# Reading a minibinder's interface with a DUF413 protein

An isoleucine in a loop near the target's tail meets the starting minibinder's first loop and two of its helices. The target is a DUF413 domain-containing protein from Alkalimarinus, and the binder has 81 residues. Nothing here is measured: every structure and outcome is a computed prediction.

Target sequence: MSIELFTSPCEFYDAVNFPHGFRRSGEFTMAESDILSQCGYTIKQLINKKIEPESDAHERIIQVTDGTLEPESNVEKAWSKYLSKTVRKAPVKRCNLSDVIGDIDYSSDDFAYDD

Starting binder: SNYYLSEKELIRRMNRALNYFDYVVDYVDDEEIIDDLYEQFERLYYRVSRRLRSRKRREKLEAIREMVRQTYREFLERVNQ

Structure prediction before any mutation:
Amino acid sequence: MSIELFTSPCEFYDAVNFPHGFRRSGEFTMAESDILSQCGYTIKQLINKKIEPESDAHERIIQVTDGTLEPESNVEKAWSKYLSKTVRKAPVKRCNLSDVIGDIDYSSDDFAYDD
Amino acid sequence: SNYYLSEKELIRRMNRALNYFDYVVDYVDDEEIIDDLYEQFERLYYRVSRRLRSRKRREKLEAIREMVRQTYREFLERVNQ
Repeated sequence: MSIELFTSPCEFYDAVNFPHGFRRSGEFTMAESDILSQCGYTIKQLINKKIEPESDAHERIIQVTDGTLEPESNVEKAWSKYLSKTVRKAPVKRCNLSDVIGDIDYSSDDFAYDD
Repeated sequence: SNYYLSEKELIRRMNRALNYFDYVVDYVDDEEIIDDLYEQFERLYYRVSRRLRSRKRREKLEAIREMVRQTYREFLERVNQ
């Protein structure tokens, strides 16, 4: 399945479940991490009904996410694997962006993304 | 590390902020929490915007900001029902 069917305006990142990114988590292969980073934002927008599905691939990923269909494509499998490894967590009650993304005035290795 | 971040890394940090804002909005209906987080994002935006020289990077930053602002508008519509 081609990643281009889920072209995203920005890179997907999940600081709550994977604070050091997908690749550095030890939970995903390089291929799975690339799929998540490139496709995850659009997939999430589809799931949250922020954008309308425009293809059979979009309709399928919605149904894979809700459990109606089994994952078949590499995108569907990577996304399904991501869902299986996320725990529903309430965000911290006090939300501080600096704690999540690091201070922008100087570099921090804890938040460096390897690409 | 005490080095200033590159423009590429600044954009990555702003992209992380966008993803986090989207995440919190999905789980939180408390307007005070979301308003505070949005104000934090806007302060971060102004600090980053002064450090970008590349037109491509400035355009990316504006796209990120607009996505955050759109999510925030949708949140406000949801909670003001």

Each mutant is made from, and compared with, the working design, the best binder so far. Edits always name binder residues.

## The first helix and its neighbors

Give me a call on L5->V + N19->W + Y20->P: keep, cut, or indifferent?

Prediction: Cut; binding worsens sharply, and no reliable complex emerges. Binder N19 hydrogen-bonds to the backbone of target E11 and Y13, which bulky tryptophan is unlikely to reproduce. Proline removes the ring lying against target V16, L97 and V100 and may distort the helix. Valine shortens the reach toward target I104. Any of these could be responsible.

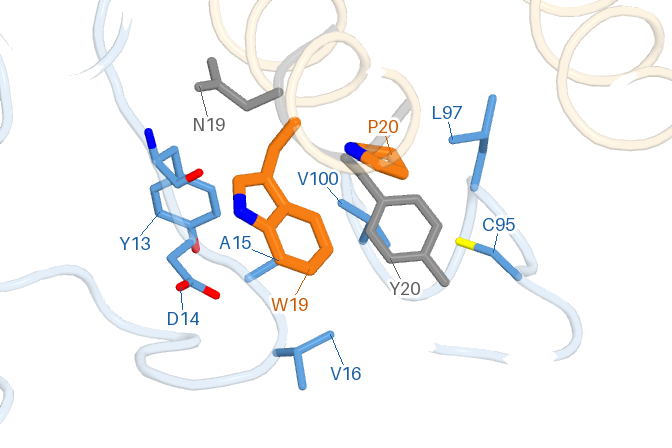
N19->W and Y20->P near target Y13, V16, L97 and V100, with old side chains gray, new ones orange and target residues blue. These views use one predicted model apiece and draw its polar contacts as dashes; only those that persist from model to model count as bonds in the text.

Does E9->D + R13->W + L18->K make this binder a weaker binder of the target?

Prediction: Yes, much weaker, with no dependable placement. Binder E9 only grazes the target, but R13 donates hydrogen bonds to the backbone of target I101 and D103, and L18 rests against target C10 and Y41. Losing arginine's donors or putting a charge at a nonpolar contact could each be costly.

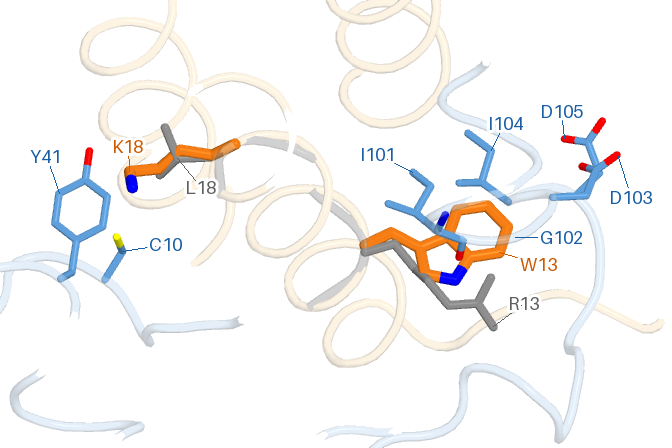
R13->W and L18->K, overlaid on the earlier pose, near target C10, Y41, I101 and D103.

How would N15->Q + Y23->K change the binder's engagement with the target?

Prediction: It greatly weakens engagement, leaving the pose uncertain. Binder N15 bonds to the backbone of target E11, and glutamine may overshoot. Y23 covers target V16 and P91 while bonding to the K89 backbone, a double role that flexible lysine probably fills poorly.

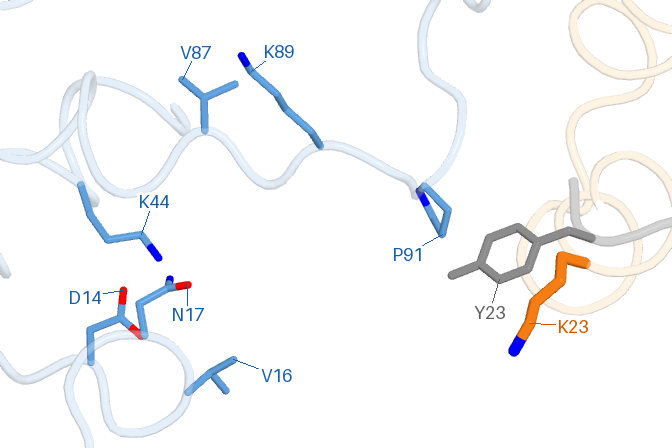
Y23->K near target V16, K89 and P91.

Does L5->I + D22->N + Q40->R improve binding, or is it a liability?

Prediction: It's a severe liability, with no convincing docking. Isoleucine reshapes the contact with target I104, Y106 and S107. Asparagine removes the charge from binder D22's hydrogen bond to target Y41. Arginine may fit badly where Q40's amide bonds to the backbone of target C95 and L97. Their separate costs are unknown.

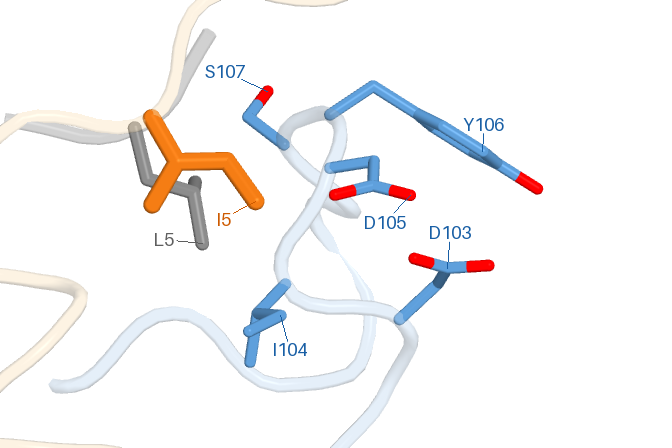
L5->I, overlaid on the earlier pose, near target I104, Y106 and S107.

What happens to binding of the target when the binder carries R13->K + Y20->R + Y27->F?

Prediction: Binding probably deteriorates badly, and the complex is unresolved. Lysine keeps R13's charge but lacks its forked array of donors. Arginine brings charge to the nonpolar patch of target V16, L97 and V100, a plausible problem. Phenylalanine keeps the ring that meets target R88 and P91 but drops the hydroxyl.

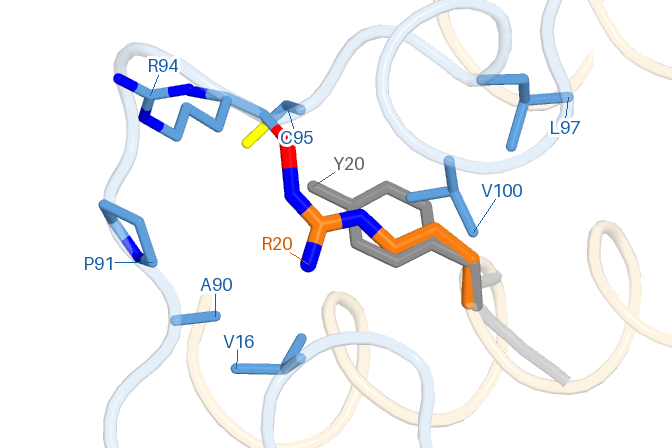
Y20->R near target V16, P91, L97 and V100.

## Along the target's tail

Give me a call on Y3->N + L5->E: keep, cut, or indifferent?

Prediction: Cut; binding worsens. Binder Y3 brushes target Y106, and L5 lies against I104, Y106 and S107, but neither replacement holds a lasting contact. Binder R51 also loses its salt bridge to target D105. Glutamate probably suits this nonpolar spot poorly, especially with target aspartates nearby.

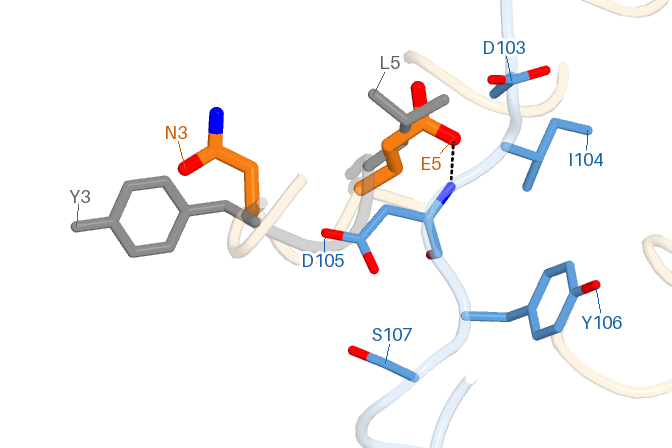
Y3->N and L5->E near target I104, Y106 and S107.

Does R47->Y + T71->N make this binder a weaker binder of the target?

Prediction: No, binding is about unchanged. Binder position 47 gives up its salt bridge to target D105, keeps I104 and adds Y106, while N71 hydrogen-bonds to target K50. Binder N2 now reaches target I104 as L5 and L10 let go. Gains and losses seem to cancel, and the working design stays.

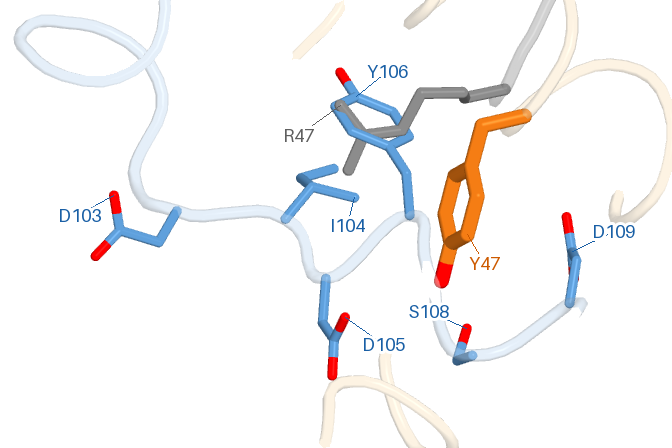
R47->Y near target I104, D105 and Y106.

## The target's helices and the binder's flanks

How would D26->E + E39->R change the binder's engagement with the target?

Prediction: It strengthens engagement, and both edits enter the working design. Binder E26 retains the salt bridge to target K44 but drops the hydrogen bond to N48. Position 39 has no steady target contact before or after. The contacts do not explain the gain, though arginine might complement the target's acidic tail from a distance.

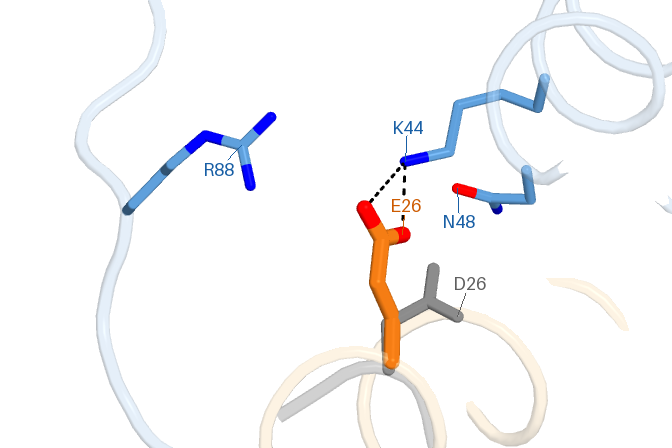
D26->E near target K44, N48 and R88.

Does L44->I + Y46->R + M67->N improve binding, or is it a liability?

Prediction: It improves binding, and all three edits carry forward. Binder I44 touches target I101 as well as L97 and I104, which leucine already reached. M67 leaned on target C10 and Y41, whereas N67 stays against Y41 and hydrogen-bonds to it and Q45. Position 46 remains off the interface. Better packing and new polar bonds may both contribute.

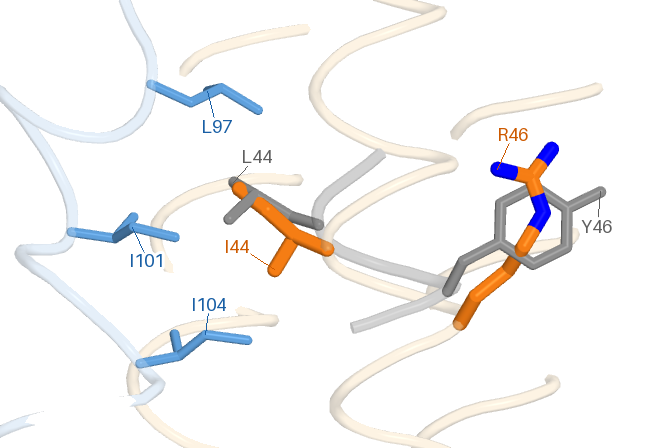
L44->I and Y46->R, with target L97, I101 and I104.

What happens to binding of the target when the binder carries E26->Q + N67->K?

Prediction: Binding probably deteriorates steeply, with no trustworthy pose. Binder E26 pairs with target R88 in the working design, and neutral glutamine cannot form that salt bridge. Lysine replaces the compact amide bonded to target Y41 and Q45 with a long, charged group that cannot accept hydrogen bonds.

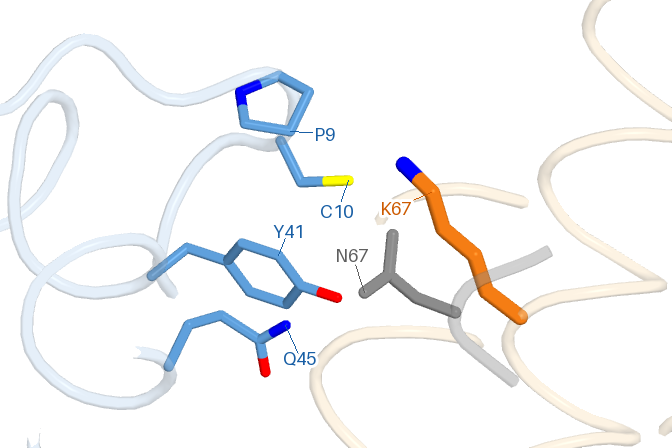
N67->K near target C10, Y41 and Q45.

## Backbone contacts and nonpolar patches

Give me a call on L5->F + L18->F + N19->A: keep, cut, or indifferent?

Prediction: Cut; binding worsens greatly, and the binder finds no clear seat. Alanine cannot make N19's side-chain bonds to the backbone of target E11 and Y13. The phenylalanines stay nonpolar but may crowd target I104 at binder position 5, and target C10 and Y41 at position 18.

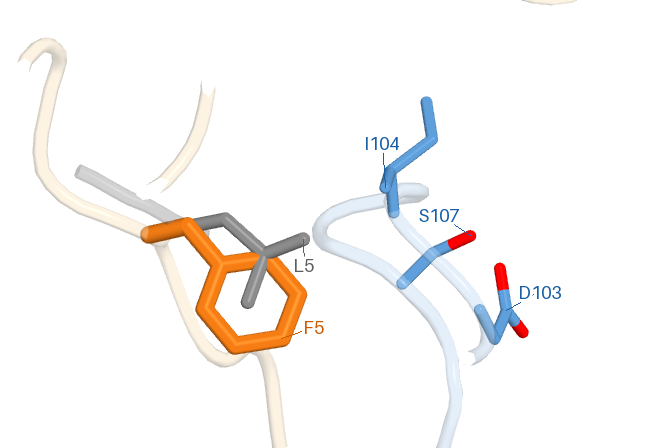
L5->F near target D103, I104 and S107.

Does R16->E + R47->I + N67->D make this binder a weaker binder of the target?

Prediction: Yes, far weaker. Binder E16 still touches target Y13 but loses arginine's bonds to the P19 and V100 backbone. I47 has no salt bridge to target D105, and D67 bonds to Y41 but no longer Q45. Since the R47->Y mutant tolerates losing that bridge, the two new acids are likelier suspects.

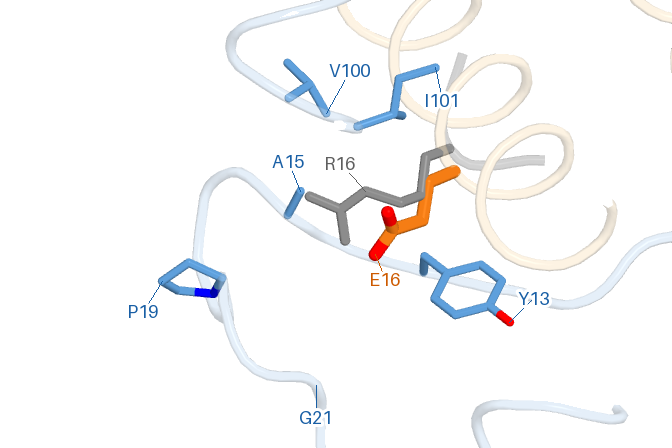
R16->E near target Y13, P19, V100 and I101.

How would I44->V + I64->A change the binder's engagement with the target?

Prediction: It weakens engagement substantially. Binder V44 keeps target I101 and I104 but no longer reaches L97, which both leucine and isoleucine do. A64 loses a faint touch on target C10, and binder N15 releases target E11. Smaller side chains may underfill the interface or loosen the binder's own core.

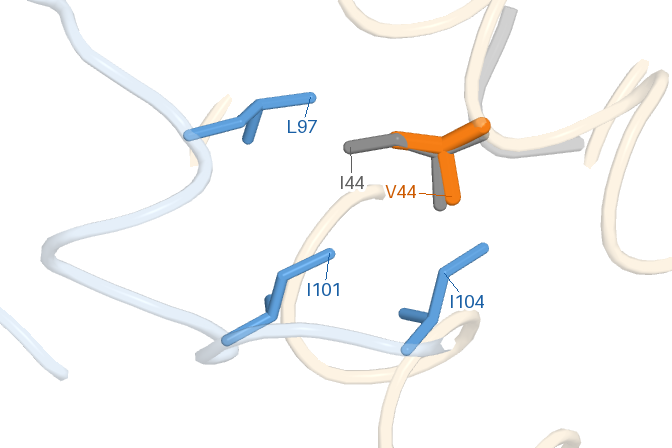
I44->V near target L97, I101 and I104.

Does N19->K + Q40->M improve binding, or is it a liability?

Prediction: It's a major liability, and no settled complex appears. Both edits remove amides bonded to target backbone: N19 to E11 and Y13, and Q40 to C95 and L97. Lysine can only donate, and methionine offers mostly nonpolar contact, so probably neither substitutes well.

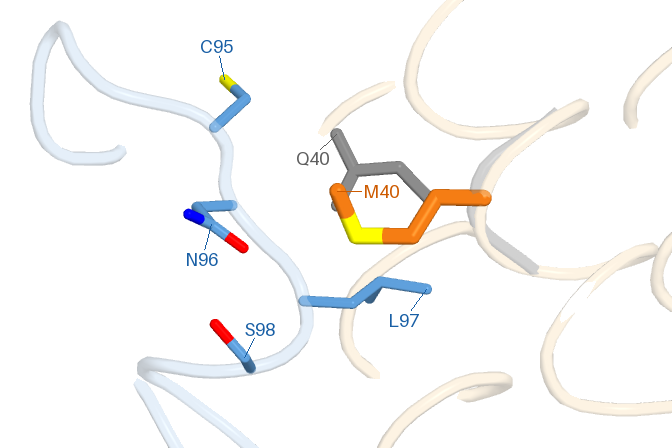
Q40->M, overlaid on the earlier pose, near target C95, N96 and L97.

## Around target P91

What happens to binding of the target when the binder carries V28->T + E32->R?

Prediction: Binding probably improves, and both edits join the working design. Binder V28 skims target P91, while T28 makes no steady contact, nor does position 32 in either form. Elsewhere, binder V48 gains target I104 and Y3 loses a backbone bond to target S107. The contacts offer no clear explanation, though an acid again becomes arginine.

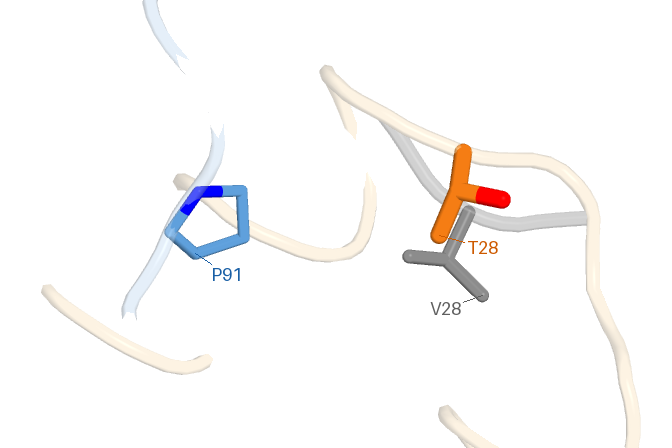
V28->T near target P91.

Give me a call on N15->R + Y23->E: keep, cut, or indifferent?

Prediction: Cut; binding worsens drastically, with no credible pose. Arginine may be too long for N15's place against target C10, E11 and Y13. Glutamate removes the ring over target V16 and P91 and the donor to the K89 backbone. As with N15->Q + Y23->K, the two positions cannot be judged separately.

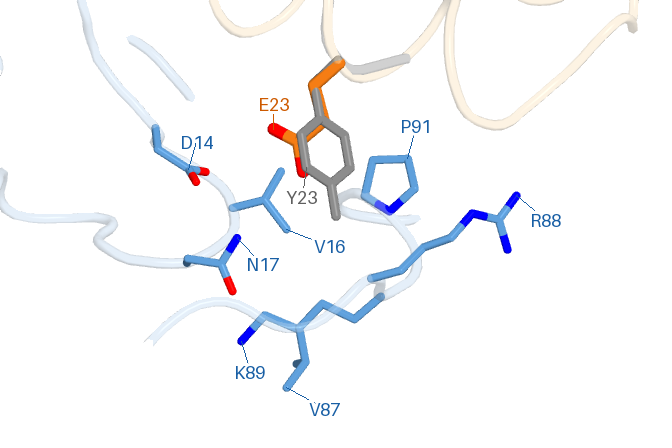
Y23->E, overlaid on the earlier pose, near target V16, K89 and P91.

## What this target wants

The best design carries D26->E + V28->T + E32->R + E39->R + L44->I + Y46->R + M67->N and is predicted to bind far better than the start.

Final binder: SNYYLSEKELIRRMNRALNYFDYVVEYTDDERIIDDLYRQFERIYRRVSRRLRSRKRREKLEAIRENVRQTYREFLERVNQ

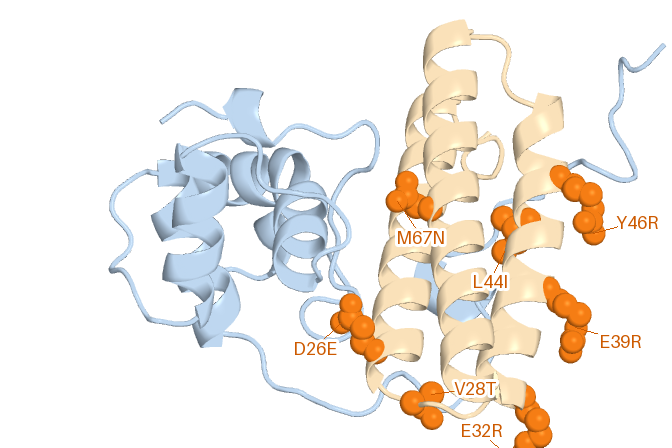
The whole final complex, with the target pale blue, the binder pale orange and side chains that differ from the start as orange spheres.

Every mutant combines edits, so these preferences are inferences. The predictions favor polar side chains that reach the target's loop backbone: binder R13 and R16, and the amides N15, N19 and Q40. They favor tyrosines at binder positions 20 and 23 over target V16 and P91, with Y27 alongside.

Nonpolar contacts carry much of the rest: binder L5, L10 and I44 against target I104, A17, L37 and I44 against target L97, and L18 against target C10 and Y41. Near the target's helices, the predictions favor acids at binder positions 22 and 26 and a neutral amide at 67. Position 47 tolerates tyrosine in one combination, and arginines at 32, 39 and 46 accompany predicted gains without steady target contact.

The predictions argue against putting charges on the nonpolar contacts or at position 67, shrinking position 44, placing proline in the first helix, and replacing the side chains that bond to the target's loop backbone.